Designing a minibinder against Halobacillus adenosylcobinamide kinase

The target was adenosylcobinamide kinase from Halobacillus, an enzyme of vitamin B12 biosynthesis. Its site combined a loop near the start of the chain with a pair of strands near the end.

Target sequence, possibly one domain of the protein: MDFITGGAHNGKLAWALQHYEGEAAVIRQRNAFDKGAASLVIVDQVETMIGERNDAQKFFQKLMDWERDNDVRQLVFIGTDITSGIVPMEAKDRKWRDDVGFQYQQFMKDAEAVYRIWFGIPQQIK

Starting binder, a helical design of 94 residues: QKSLDELFDEFSAVYSKKVKKHYDELIEIDDEDEFIEKMDELEDEAYEEFVKEEGIDDEDIKEEFLEESESFFPGFYDLAKELRKEEEEKKKHQ

Here is the predicted structure of the unmutated complex.
């Protein structure tokens, strides 16, 4: 599995679609697994999924299990860096930032490659 | 009718194309203030192209685009310096 992060509107998804070979299934919401789906799955806006549902980690683990079960499968998680430039005023927004930060640390640990995108330019972190 | 978020995406695509075109120039700029000045110049040019394509010129929208982008300029400068070092290391091993 690979992880892509960076600021809002820095071209993360567009870069991923050009970087990875093949037709991607792009997931932005809680879509179910589809048997016979594309072998490339890109999960965009993971920070939004973490904020909307308590079961986001279970969904991410199901997708990682799906990738592990077949060597031709590739999974990419994309998340916006929500920690830059803004101090949260409410406790729920601080909890959301903390939850996203912890999940991104786990993605960075588990990923084979990690990229940060800056104005369409990739920085390979891992 | 396009949302503000869709307009940001379209502007950001134009801006990213300009950044890519000037990649070799950007990584050679040593001074951070000169780098930021160049990034501002490219952003102004990208906005002019965006207006030509979309027909929308709104000063409040322009200001929001500029403020969002500017927050990333110092970190992108640090990346540009690392990219320059990588290019120099590749030349040494060729």
């Amino acid at each position: 599995m690979d992880f892509i992060t960076g600021g809002a509107h820095n071209g993360k998804l567009a870069w991923a679609l050009q970087h990875y070979e093949g037709e991607a299934a792009v997931i932005r919401q809680r879509n179910a697994f589809d048997k016979g789906a594309a072998s490339l799955v890109i999960v965009d806006q993971v920070e939004t999924m973490i904020g909307e549902r308590n079961d986001a980690q279970k969904f991410f683990q199901k997708l990682m299990d799906w990738e592990r079960d077949n060597d031709v499968r590739q999974l990419v998680f994309i998340g916006t860096d929500i920690t830059s430039g803004i101090v949260p005023m409410e406790a729920k927004d601080r909890k959301w930032r903390d939850d996203v930060g912890f999940q991104y640390q786990q993605f960075m640990k588990d990923a084979e490659a990690v990229y940060r995108i800056w104005f369409g330019i990739p920085q390979q972190i891992k | 009718q396009k949302s503000l978020d869709e307009l940001f995406d379209e502007f950001s695509a134009v801006y990213s194309k300009k950044v890519k075109k000037h990649y070799d120039e950007l990584i050679e700029i040593d001074d951070e203030d000169e780098f930021i000045e160049k990034m501002d110049e490219l952003e102004d040019e990208a906005y002019e192209e965006f207006v030509k394509e979309e027909g929308i010129d709104d000063e409040d929208i322009k200001e929001e685009f500029l403020e969002e982008s500017e927050s990333f300029f110092p970190g992108f400068y640090d990346l540009a310096k690392e990219l320059r070092k990588e290019e120099e290391e590749k030349k040494k091993h060729q």

On the target, the loop ran from G7 to G11 and included H9. The strands carried R116, W118 and I121 to Q123, with F119 and G120 in the turn between them, while D81 and S84 lay in a neighbouring loop. The binder's first helix lay against H9 and the turn, its second placed M39 on F119, and its third covered W118 and nearby residues.

Each variant was made from, and compared with, the best design so far, called the reference. All structures and outcomes described here were computed, and none was measured. Every change was in the binder, and the residues it is said to contact belong to the target.

The first variant combined F8L and S16N in helix 1 with F72E in helix 3. F8 had rested on H9, S16 had hydrogen-bonded to the backbone of F119, and F72 had lain against G7, W118 and F119. Predicted affinity improved, and this variant became the reference. L8 kept the H9 contact, N16 lay on F119 and G120, and E72 formed a salt bridge with R116 while still touching W118 and F119. Binder D5 also gained a hydrogen bond to H9, and S69 a contact with F119. Pairing an acid with the target's arginine plausibly helped, although the changes were not tested separately.

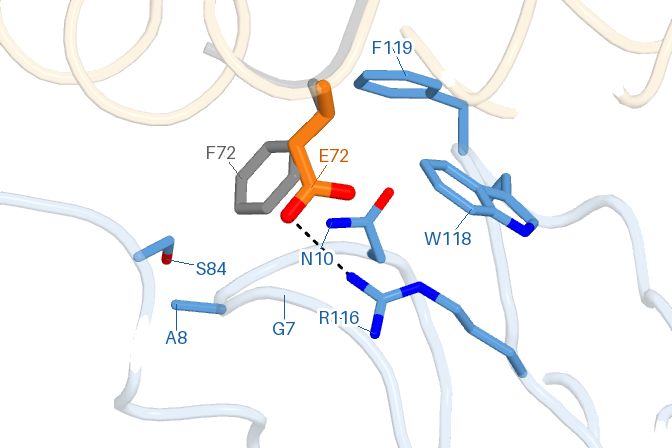
F72E near target R116, W118 and F119, with the old side chain gray, the new one orange and the target's residues blue. Only one of the repeated predictions is pictured each time, with dashes for its possible hydrogen bonds; some don't hold up in repeat predictions, and the text doesn't count them.

The next variant carried N16Y, Y23V and E72Y. In helix 1, N16 had touched F119 and G120 and Y23 had grazed I121, while E72 had paired with R116. The variant showed far poorer predicted binding and could not be placed reliably on the target. Tyrosine cannot supply the salt bridge, and a large ring at position 16 may have crowded the turn.

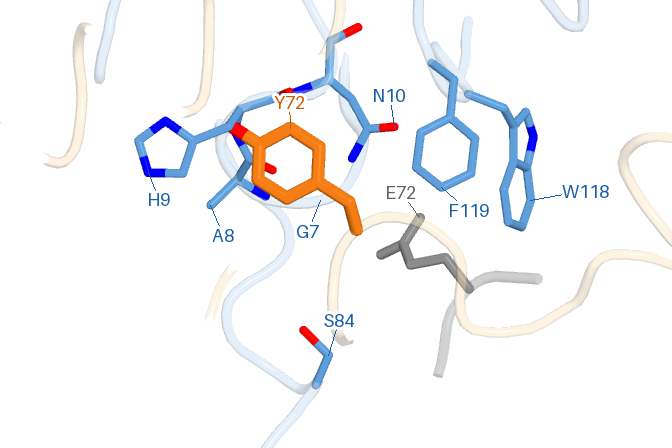
E72Y laid onto the reference pose, near target G7, W118 and F119.

L8F and V19R in helix 1 were tried with L79K and E82S in helix 3. L8 had contacted H9, V19 had met F119, L79 had covered W118 and Q123, and E82 had just reached Q123. Following these changes, the binder was expected to bind much less tightly. No dependable pose emerged, perhaps because charged side chains had replaced hydrophobic ones against the target's aromatic rings.

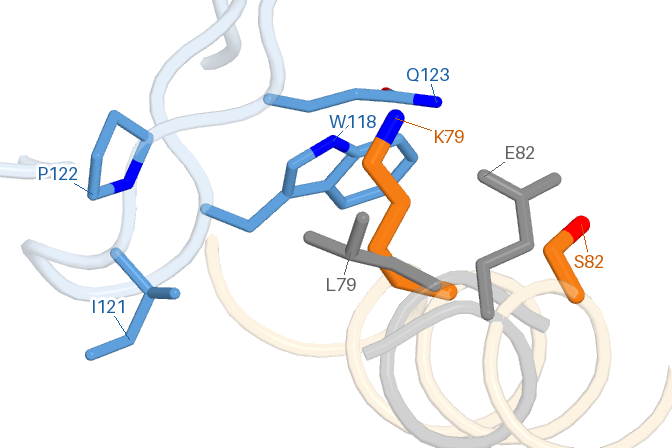
L79K and E82S laid onto the reference pose, near target W118, I121 and Q123.

D9H, E72I, F76T and E82L came next. Binder D9 had hydrogen-bonded to target H9, E72 had bridged to R116, F76 had spanned W118, F119 and I121, and E82 had brushed Q123. When these changes entered the reference, modelled binding declined sharply, leaving the pose uncertain. Losing the salt bridge together with a broad aromatic contact was a likely cause.

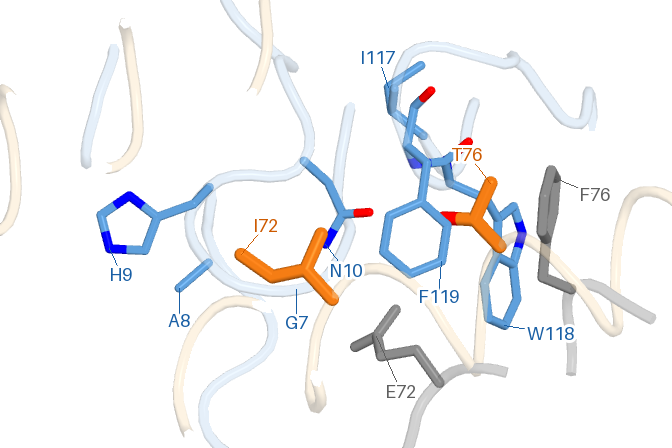
E72I and F76T overlaid on the reference pose, beside target W118 and F119.

Another variant joined L8M, S12R and E82D. L8 and S12 had both lain against H9, with S12 hydrogen-bonding to its backbone, and E82 had skimmed Q123. Predicted affinity was severely compromised, and the complex had no trustworthy arrangement. Arginine may have been too long for the place that serine occupied between helix 1 and the target loop.

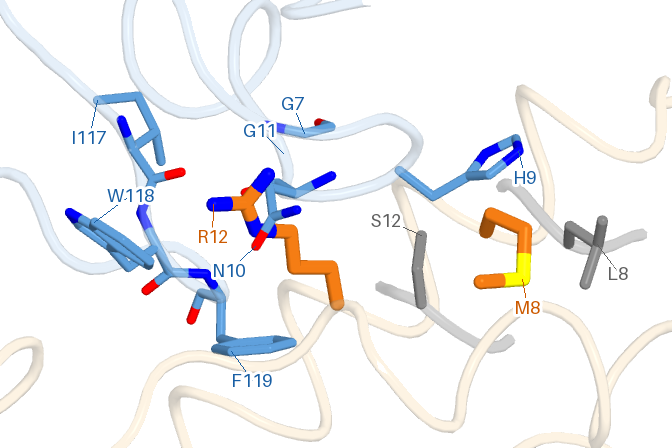
S12R and L8M overlaid on the reference pose, beside target H9, N10 and G11.

D9G was then combined with S69K and L83I in helix 3. D9 had bonded to H9, S69 had sat against F119, and L83 had lightly touched I121. This variant showed much poorer computed binding, with no reliable pose. Glycine gives up the side-chain hydrogen bond and tends to weaken helices, and lysine may have fitted badly beside F119.

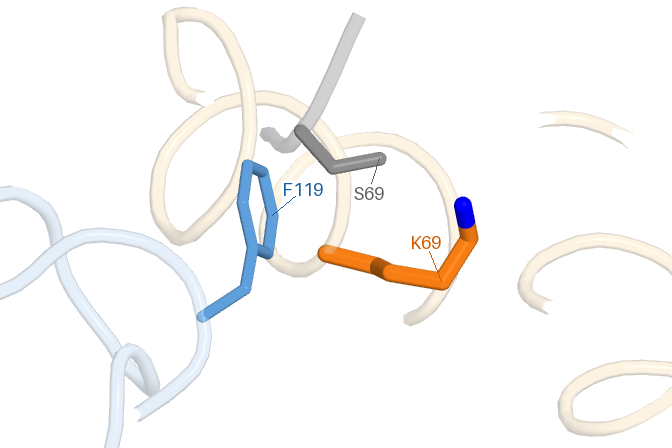
S69K laid onto the reference pose, next to target F119.

The following set was K20R, F65L, E72M and F73W. K20 in helix 1 had grazed I121. In helix 3, F65 had grazed H9, E72 had paired with R116, and F73 had rested on F119. The resulting binder was predicted to hold the target far less tightly, and its placement was unresolved. Methionine removed the charge at position 72, and tryptophan possibly overfilled the space around F119.

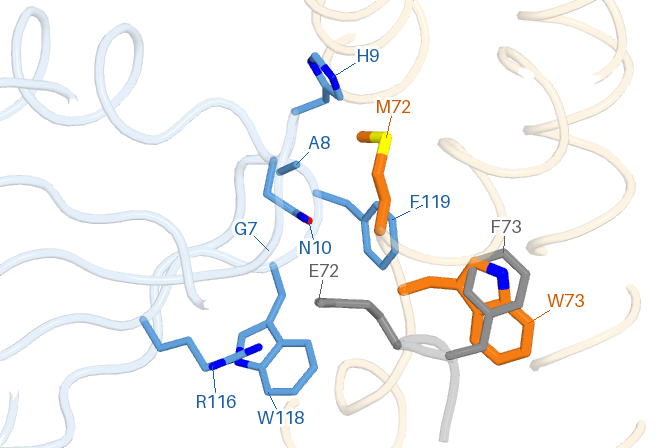
E72M and F73W superimposed on the reference pose, near target R116, W118 and F119.

F65A, E68M, G75F and F76V all lay in helix 3. F65 had been in marginal contact with H9, E68 with A8 and H9, and G75 with W118, whereas F76 had pressed against W118, F119 and I121. With these changes, predicted binding fell steeply. A65 made no lasting contact, M68 met H9, F75 met W118, and V76 no longer reached I121. Binder V19 picked up I121, and N16 replaced S12 in bonding to the H9 backbone. The new contacts apparently did not make up for removing the rings at 65 and 76.

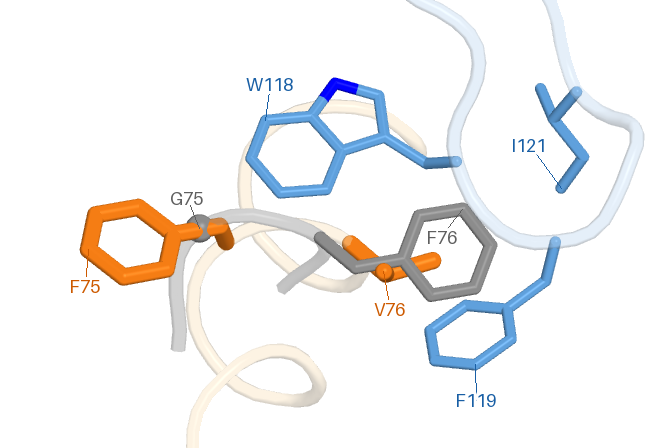
F76V and G75F with target W118, F119 and I121.

L8F, F65W, G75I and E82L were tested together. L8 had leaned on H9, while F65, G75 and E82 had only brushed H9, W118 and Q123, respectively. Computed affinity was greatly reduced, and no clear pose was found. Added bulk at 65 and 75 may have held helix 3 away from the site, but there were no contacts to confirm this.

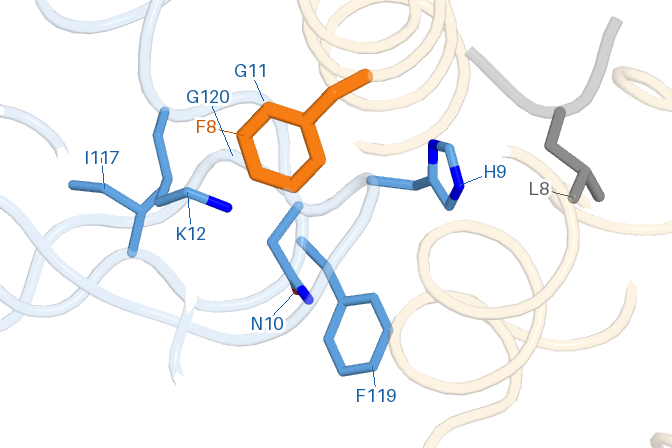
L8F superimposed on the reference pose, near target H9, N10 and G11.

The next changes were S12T, E72M and F76Q. S12 had bonded to the H9 backbone, E72 had bridged to R116, and F76 had covered W118, F119 and I121. The variant showed far weaker predicted binding, and its pose shifted. T12 touched H9 without the bond, M72 moved onto G7, A8, T80 and I82, and Q76 hydrogen-bonded to W118. Among other rearrangements, binder D5 and D9 lost their bonds to H9, and D9 paired with target R28. The shift suggested that the replaced residues had together helped to position the binder.

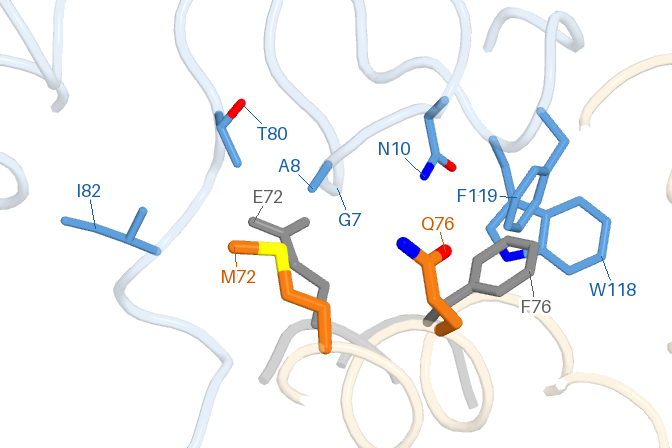
E72M and F76Q near target T80, I82, W118 and F119, with the old binder laid onto the new pose.

D5E and Y15F in helix 1 were combined with K81Q in helix 3. D5 had hydrogen-bonded to H9, Y15 had lain on F119, and K81 had had no regular partner. This binder was expected to bind about as tightly as the reference, which was kept. E5 and F15 preserved the old contacts, and Q81 remained unengaged. Binder E68 gained a hydrogen bond to H9 as S12 lost its own. The ring at position 15 seemed sufficient without its hydroxyl.

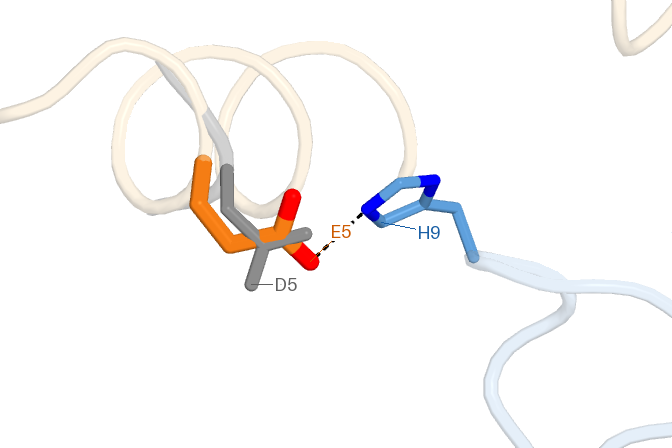
D5E beside target H9.

D9E, K20E, F65S and E68D formed another variant. D9 had bonded to H9, while K20 had faintly touched I121, F65 H9, and E68 both A8 and H9. On their introduction, modelled binding dropped a long way, and the binder had no well-defined position. An acid near hydrophobic I121, or the loss of the ring at 65, could have been responsible.

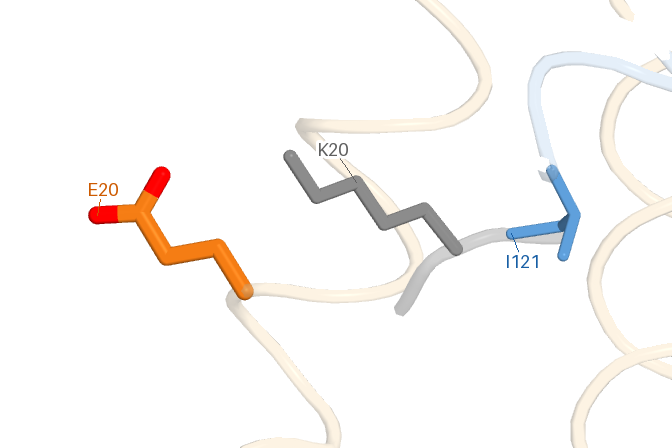
K20E laid onto the reference pose, next to target I121.

L8M, Y15Q, S69T and L83A followed. L8 had contacted H9, Y15 and S69 had both met F119, and L83 had skimmed I121. Predicted affinity was compromised. M8, Q15 and T69 kept the same partners, and only the faint contact at 83 disappeared, so the contacts did not readily explain the result. Glutamine may have covered F119 less well than an aromatic ring.

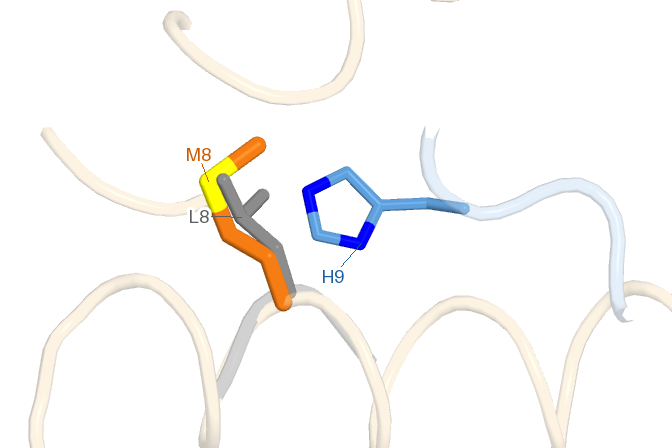
L8M beside target H9.

S12A and Y23A were paired with E72D and F76D. S12 had bonded to the H9 backbone, Y23 had grazed I121, E72 had reached R116, and F76 had lain across W118, F119 and I121. The variant showed much poorer binding in the prediction and lacked a credible pose. The shorter acid at 72 may have fallen short of R116, while the one at 76 would have faced a hydrophobic surface.

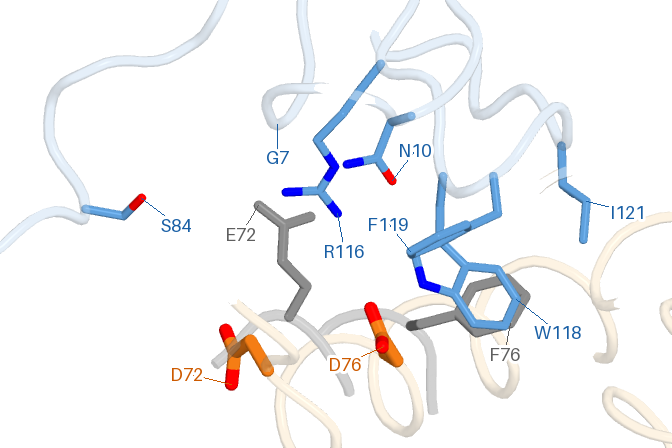
E72D and F76D with target R116, W118, F119 and I121.

E68I, F76V and E82Y altered helix 3. E68 had brushed A8 and H9, F76 had covered W118, F119 and I121, and E82 had just touched Q123. After these changes, the binder was predicted to bind less tightly. I68 settled on H9, V76 lost I121, and Y82 found no stable partner. Binder V19 moved from F119 to I121, L79 also reached I121, F65 met F119, and S12 lost its hydrogen bond. Valine again seemed too small to replace phenylalanine, even with other residues filling in.

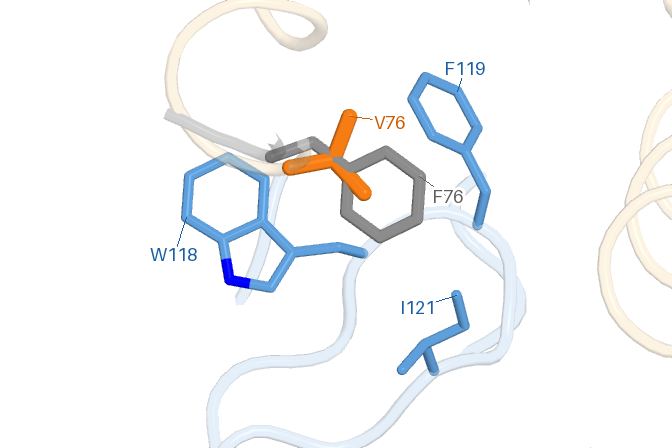
F76V with target W118, F119 and I121.

D9E and K20Q were then tried with S69T and L79F. D9 had bonded to H9, K20 had grazed I121, S69 had touched F119, and L79 had rested on W118 and Q123. When these changes were introduced, predicted binding improved, and the variant became the reference. E9 kept the hydrogen bond, and T69 lay on H9. Q20 bonded to the F119 backbone and contacted G120 and I121, while F79 spread over W118, I121, P122 and Q123. Target H9 lost its bonds with D5 and S12 but gained others with N16 and E68, along with firmer contact from F65. The amide at 20 and the broader ring at 79 were plausible contributors, though neither was isolated.

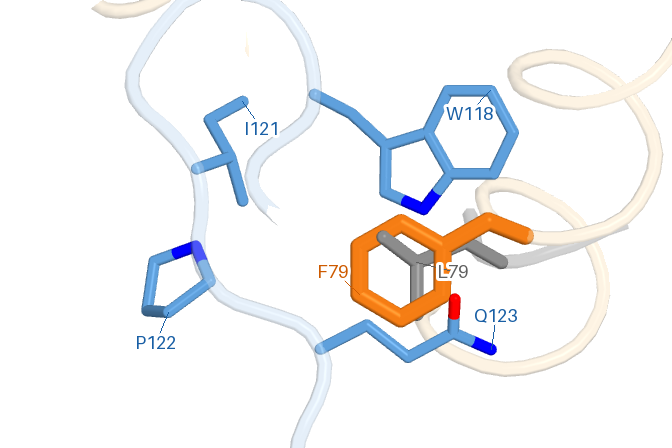
L79F with target W118, I121, P122 and Q123.

N16W, E72F and F73I were made in this new reference. N16 had bonded to the H9 backbone and, like F73, touched F119. E72 had contacted G7, W118 and F119 and paired with R116, though close to the like charge of target D81. Predicted affinity was heavily compromised, with no reliable pose. The starting design had accommodated F72, so the lost salt bridge was probably compounded by bulk at 16 or the missing ring at 73.

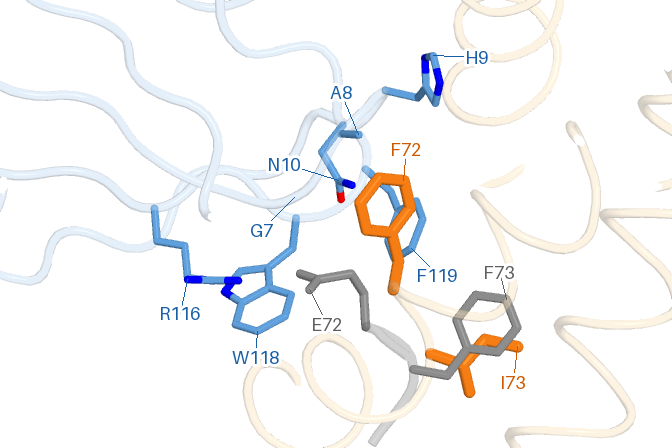
E72F and F73I overlaid on the reference pose, near target R116, W118 and F119.

The best design overall carried F8L, D9E, S16N, K20Q, S69T, F72E and L79F. It was predicted to bind far better than the starting design, and its interface was modelled with confidence.

Final sequence: QKSLDELLEEFSAVYNKKVQKHYDELIEIDDEDEFIEKMDELEDEAYEEFVKEEGIDDEDIKEEFLEETESEFPGFYDFAKELRKEEEEKKKHQ

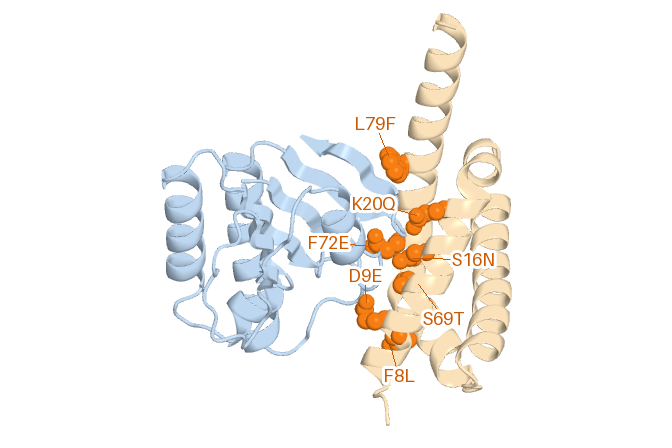
The whole final complex, with the target pale blue, the binder pale orange and side chains that differ from the start as orange spheres.

The predictions favored a hydrophobic cover over the target's strands and turn. Binder Y15, V19, M39 and F73 surrounded F119, and phenylalanines at 76 and 79 extended the cover across W118 and I121. Tyrosine and phenylalanine both appeared to serve at 15. Around this core, the favored polar residues were glutamate at 72 for target R116, and amides at 16 and 20 for the backbones of H9 and F119. Target H9 was further held by L8, S12, F65 and T69, with hydrogen bonds from acids at 9 and 68, while binder E82 bonded to Q123 at the edge.

Because changes always came in groups, the cautions remained inferences. The predictions disfavored variants that replaced glutamate at 72, put a small or polar residue at 76, exchanged the phenylalanines at 65 or 73, placed positive charges at 19, 69 or 79, or forced bulky side chains into 12, 16 or 75.